The target was the ATP synthase epsilon chain from Clostridium: MNKFKLIVTTPERVLISGEVSRVLCKNAVGEFEILAGHQPYLTATVPTVTRIDDENGESKYLFTSTGLMKVQNNEVTFCVNSAEWPEEIDEARAMNAKQRAEERLKNKTDELDEKRAKLALARAMSRLKLKEM

The starting binder was a nanobody: QVQLQESGGGLVQPGGSLRLSCAASGTIILSDLFGWYRQAPGKERELVASIFFVPITFYAESVEGRFTISRDNVKNTLYLQMNSLKPEDTAMYYCRDFELDSWGQGTQVTVSS

Both chains are numbered sequentially, without an antibody numbering scheme. The site combined a largely hydrophobic patch on the target's strands (L42, A44, L68, C79, V80), bordered by K70 and by loop residues P11, T66 and N81, with a helical stretch carrying L112 and K115. The binder's CDR1 and CDR2 lay against the patch, while CDR3 reached from there to the helix. All structures and binding outcomes here were computed, and none was measured.

Each mutant was compared with the reference, the best design up to that point, which was initially the starting nanobody.

F58L, in CDR2, improved predicted binding. The phenylalanine had spread across target L42, L68, K70, T77 and C79, whereas leucine kept only L42, L68 and K70. Binder E61 gained contacts with target P40 and Q72, and binder Q1 a hydrogen bond to target E111, although binder E99 left target T66. A smaller hydrophobic side chain may have let the nanobody settle differently. This mutant became the reference.

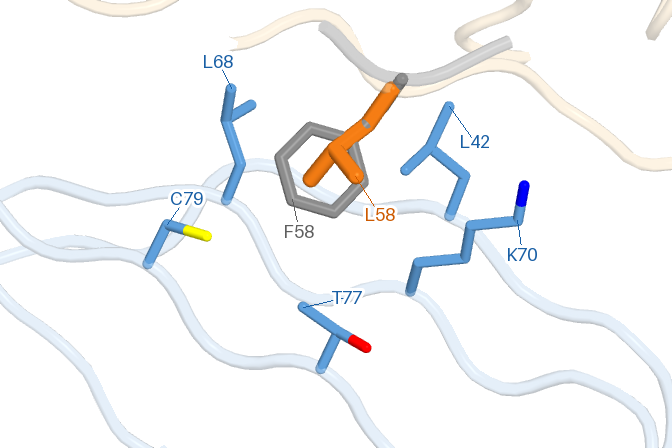
F58L beside target L42, L68, K70, T77 and C79, with the old side chain gray, the new one orange and target residues blue. Each close-up shows one of several predicted models, with close polar atoms joined by dashes; the text follows the consensus of the predictions, so the two can differ.

D32N, in CDR1, left predicted binding unchanged. Neither the acid nor the amide made a steady target contact, so the charge probably mattered little. The reference stayed.

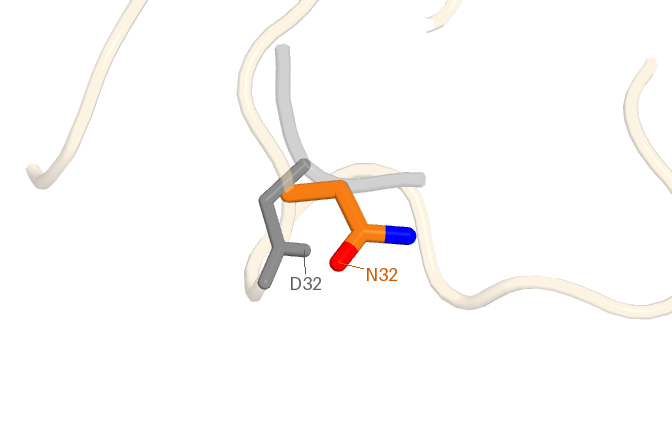
D32N, with no target residue close enough to draw.

The predicted effect of F52W+F53W+Y59G+L100F was strongly negative, and the mutant could not be placed on the target with confidence. In CDR2, F52 had covered target G67, L68, C79, V80 and N81, F53 had met P11, and the Y59 backbone had hydrogen-bonded to K70. In CDR3, L100 had lain against target L112. Larger rings may have crowded the interface and glycine may have loosened the backbone, but no single swap could be blamed.

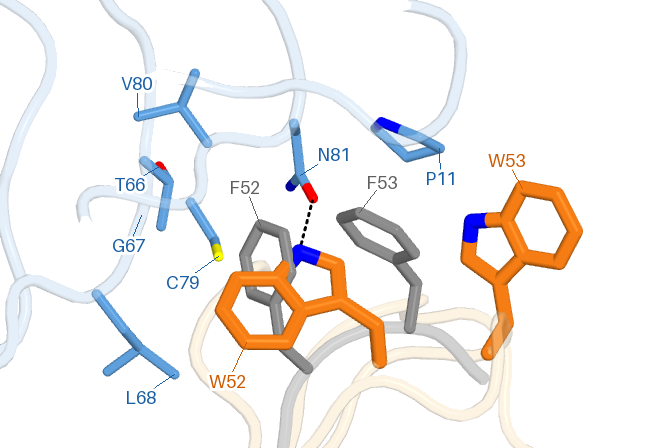
F52W and F53W near target P11, L68, C79, V80 and N81.

D32N+F52L was predicted to be tolerated, with no gain to carry forward. Leucine 52 retained only target C79 from the ring's broad footprint, and N32 grazed target N81. The aromatic ring therefore appeared dispensable.

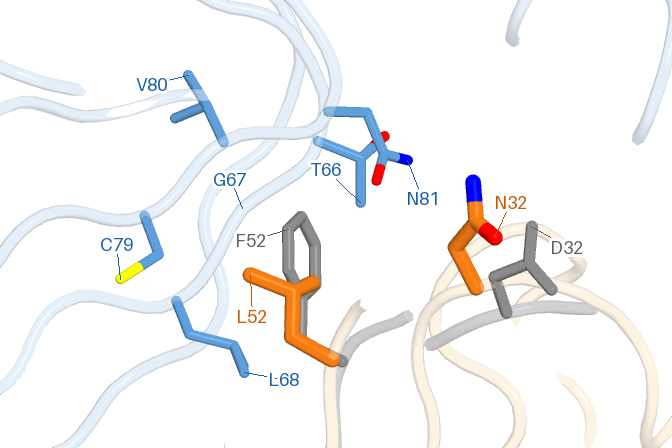
F52L and D32N near target G67, L68, C79, V80 and N81.

With I28Y, in CDR1, the modelled interaction was no stronger or weaker. Isoleucine had rested on target L112 in the helix, which tyrosine only brushed, and the hydrogen bond from binder Q1 to target E111 disappeared. Neither contact seemed essential, and I28 stayed.

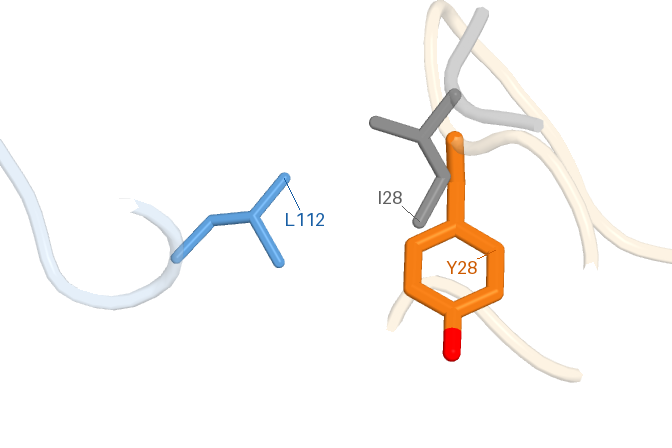
I28Y beside target L112.

L33V+F52L was predicted to be advantageous and became the reference. In CDR1, the shorter valine kept target T66 and L68 but released G67, while L52 contacted target C79 and V80. Binder V54 replaced F53 against target P11, and binder E99 regained target T66. Since F52L had been neutral alongside D32N, the valine may have supplied the gain, but it was never tested alone and the swaps could have acted together.

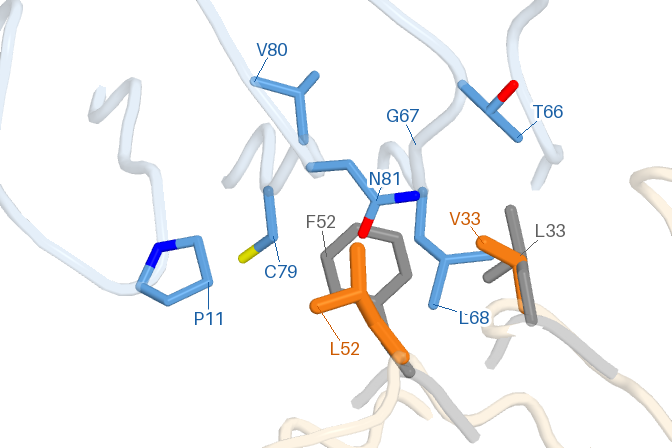
F52L and L33V near target T66, G67, L68, C79 and V80.

The modelled interaction got stronger with F98I, in CDR3. Both side chains lay against target A44. Elsewhere, binder E61 picked up target P40 and binder E99 lost target L119. These shifts did not clearly explain the gain, though a compact aliphatic group may have fitted this part of the patch better than a ring. The swap was kept.

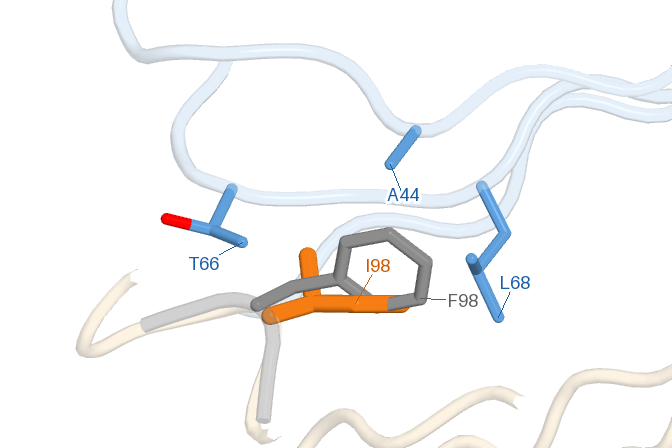
F98I near target A44, T66 and L68.

D32N+F34V+P55D+I56K had a positive predicted effect and gave the next reference. Residue 32 skimmed target N81 before and after, and neither residue 34 in CDR1 nor residue 55 in CDR2 held a steady target contact. At 56, isoleucine had packed against target C79, which lysine scarcely reached. The contacts offered no explanation. A change in loop shape was possible, but the gain belonged to the set as a whole.

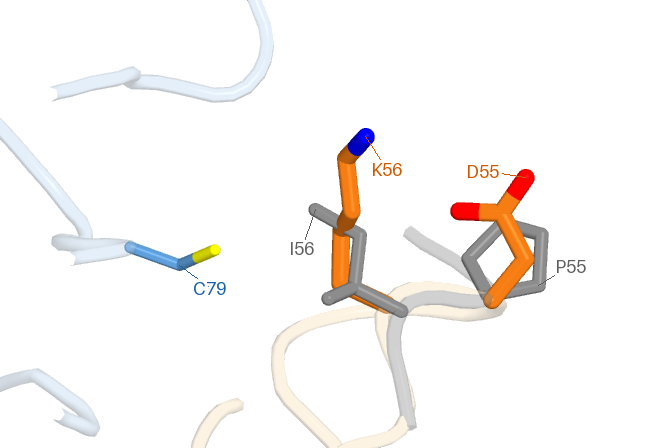
I56K and P55D near target C79.

Predicted binding held level with L100I, which was not kept. Both isomers contacted target L112, suggesting that this helical contact accepted either shape of aliphatic side chain.

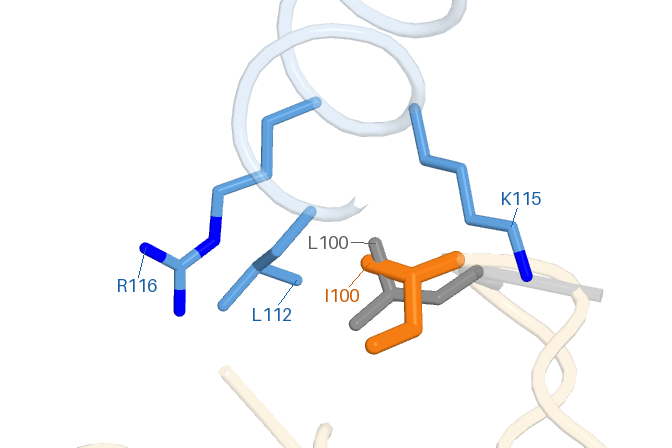
L100I near target L112, K115 and R116.

V33R was predicted to be severely damaging, leaving no reliable bound arrangement. Valine had sat against target T66 and L68. Arginine is long and charged, and it probably lacked both room and a compensating partner on that largely hydrophobic surface.

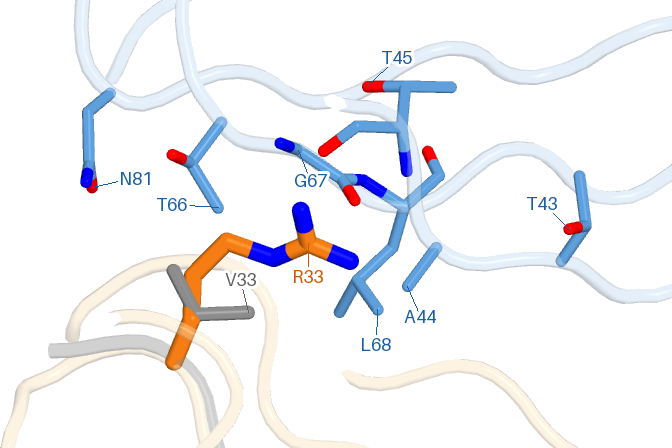
V33R laid onto the earlier design's pose, among target T43, A44, T66, L68 and N81.

T57A, in CDR2, made no difference to predicted binding. Neither residue engaged the target steadily, so removing the hydroxyl apparently cost nothing at the interface. The reference kept T57.

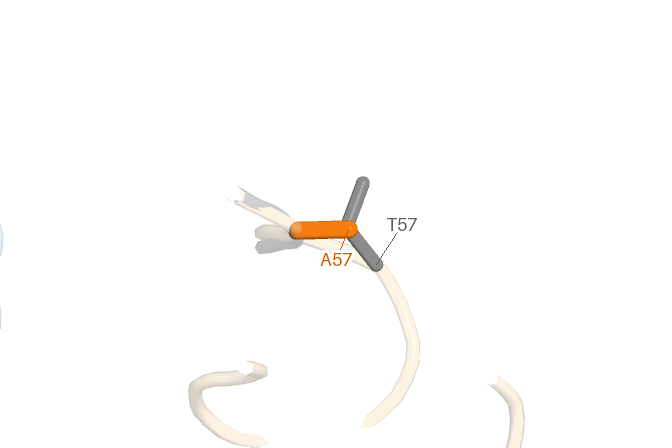
T57A, with no target residue near enough to be shown.

L58P was tolerated in the prediction but did not displace the reference. Proline maintained leucine's contacts with target L42, L68 and K70. Despite its constrained backbone, its small nonpolar ring seemed to fill the same role.

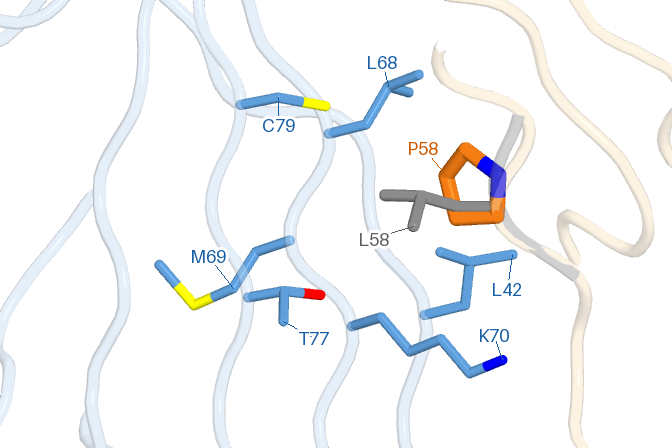
L58P beside target L42, L68 and K70.

For D101N, in CDR3, the predicted effect was neutral, and D101 stayed. The hydrogen bond to target K115 came from the binder's backbone and survived the swap, which plausibly explained why the negative charge was not needed.

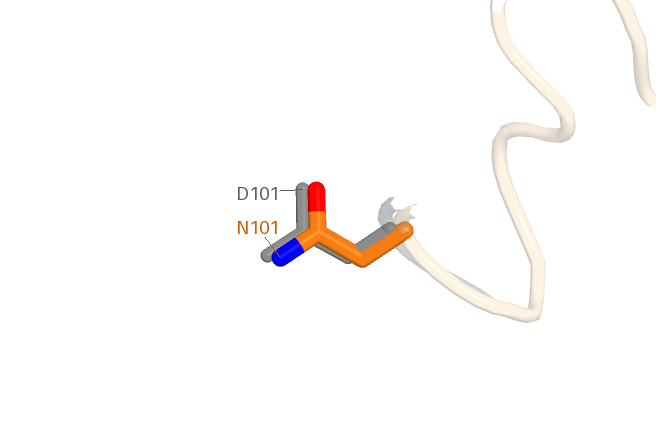
D101N, with no target residue within drawing range.

L58V reduced predicted binding. Valine still reached target L42 and L68 but lost K70, and a new contact between binder L100 and target K115 did not compensate. Small size alone was an unlikely cause, given that proline had been tolerated. Valine's branching close to the backbone may have suited the site poorly.

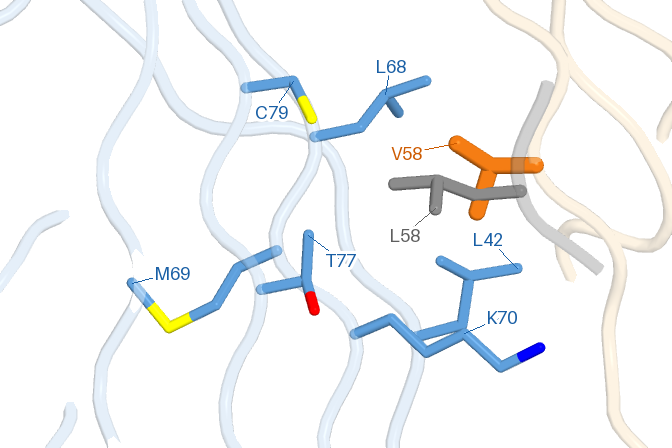
L58V near target L42, L68 and K70.

The modelled interaction became far weaker with S50Y+L58H, and no dependable binding geometry emerged. In CDR2, the small S50 had sat against target L68, and L58 against L42, L68 and K70. Tyrosine may have been too bulky, or histidine too polar for these leucines, but their effects could not be separated.

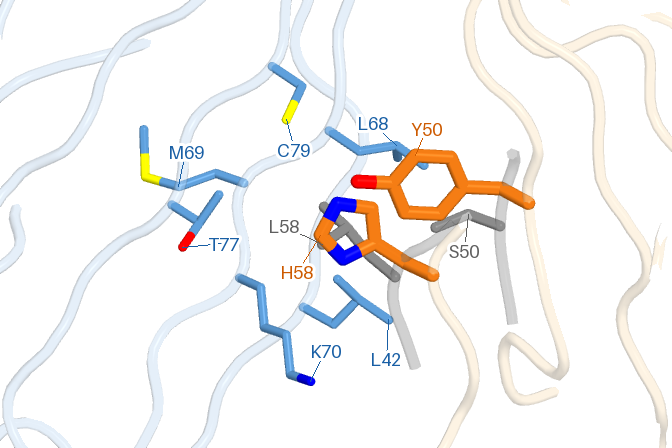
L58H and S50Y near target L42, L68 and K70.

I51A, in CDR2, neither improved nor reduced predicted binding, and was not adopted. Both residues made only glancing contact with target L68, so this side chain probably contributed little to the interface.

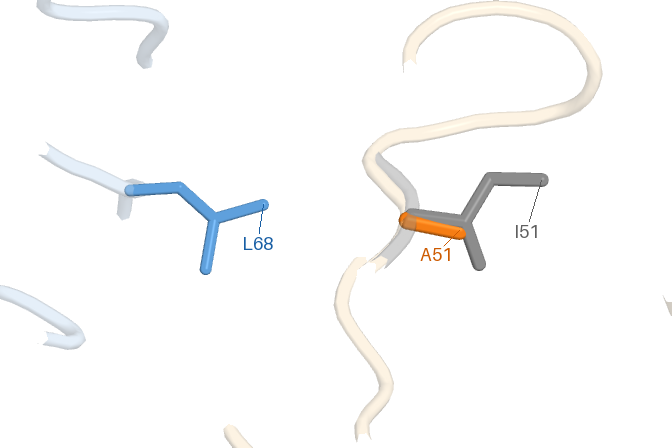
I51A beside target L68.

N32D+L58I had a negative predicted effect. Residue 32 lost its faint contact with target N81, while I58 kept target L42, L68 and K70 and added C79. Its neighbors rearranged: binder V33 lost target L68, binder L52 moved from V80 to L68, and binder F53 met V80. Isoleucine branches near the backbone as valine does, and the exchange at 32 had been neutral earlier, so L58I was the likelier cause, although it was not isolated.

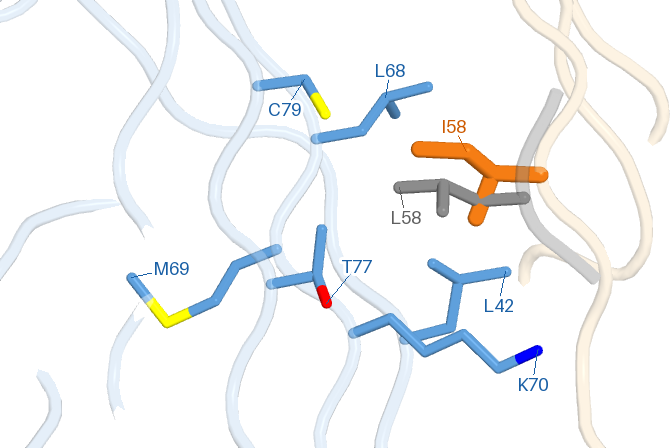
L58I near target L42, L68, K70 and C79.

The best design overall carried D32N+L33V+F34V+F52L+P55D+I56K+F58L+F98I. Its predicted binding was much improved over the start, and its interface was modelled with confidence.

Its sequence was: QVQLQESGGGLVQPGGSLRLSCAASGTIILSNVVGWYRQAPGKERELVASILFVDKTLYAESVEGRFTISRDNVKNTLYLQMNSLKPEDTAMYYCRDIELDSWGQGTQVTVSS

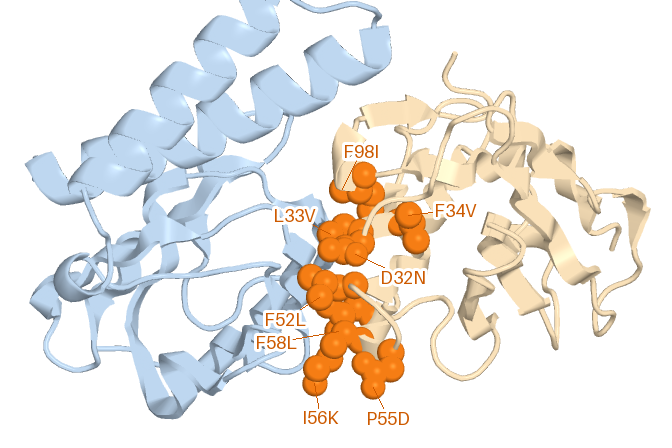
The final complex, with the target pale blue, the binder pale orange and the side chains that differ from the start as orange spheres.

For this target, the predictions favored modest aliphatic side chains over the hydrophobic patch: binder V33 on target T66 and L68, L52 on C79 and V80, L58 on L42, L68 and K70, and I98 on A44. The swaps at 58 and 98 each helped alone, while those at 33 and 52 helped as a pair. Proline also served at 58, and either leucine or isoleucine at 100 could meet target L112.

Around this core, the favored design retained a small S50 against target L68 and several polar links. Binder E64 formed a salt bridge with target K70, binder E99 hydrogen-bonded to target N81, and the backbones of binder residues 59 and 101 bonded to target K70 and K115. The need for E64 and E99 was never tested. Binder positions 28, 32, 51, 57 and 101 accepted the single swaps tried.

The predictions argued against arginine at 33 and against valine, and probably isoleucine, at 58. They also disfavored the combinations that placed larger rings at 50, 52, 53 or 100, though the responsible swaps remained unknown. On this surface, a compact fit appeared to matter more than a wide footprint.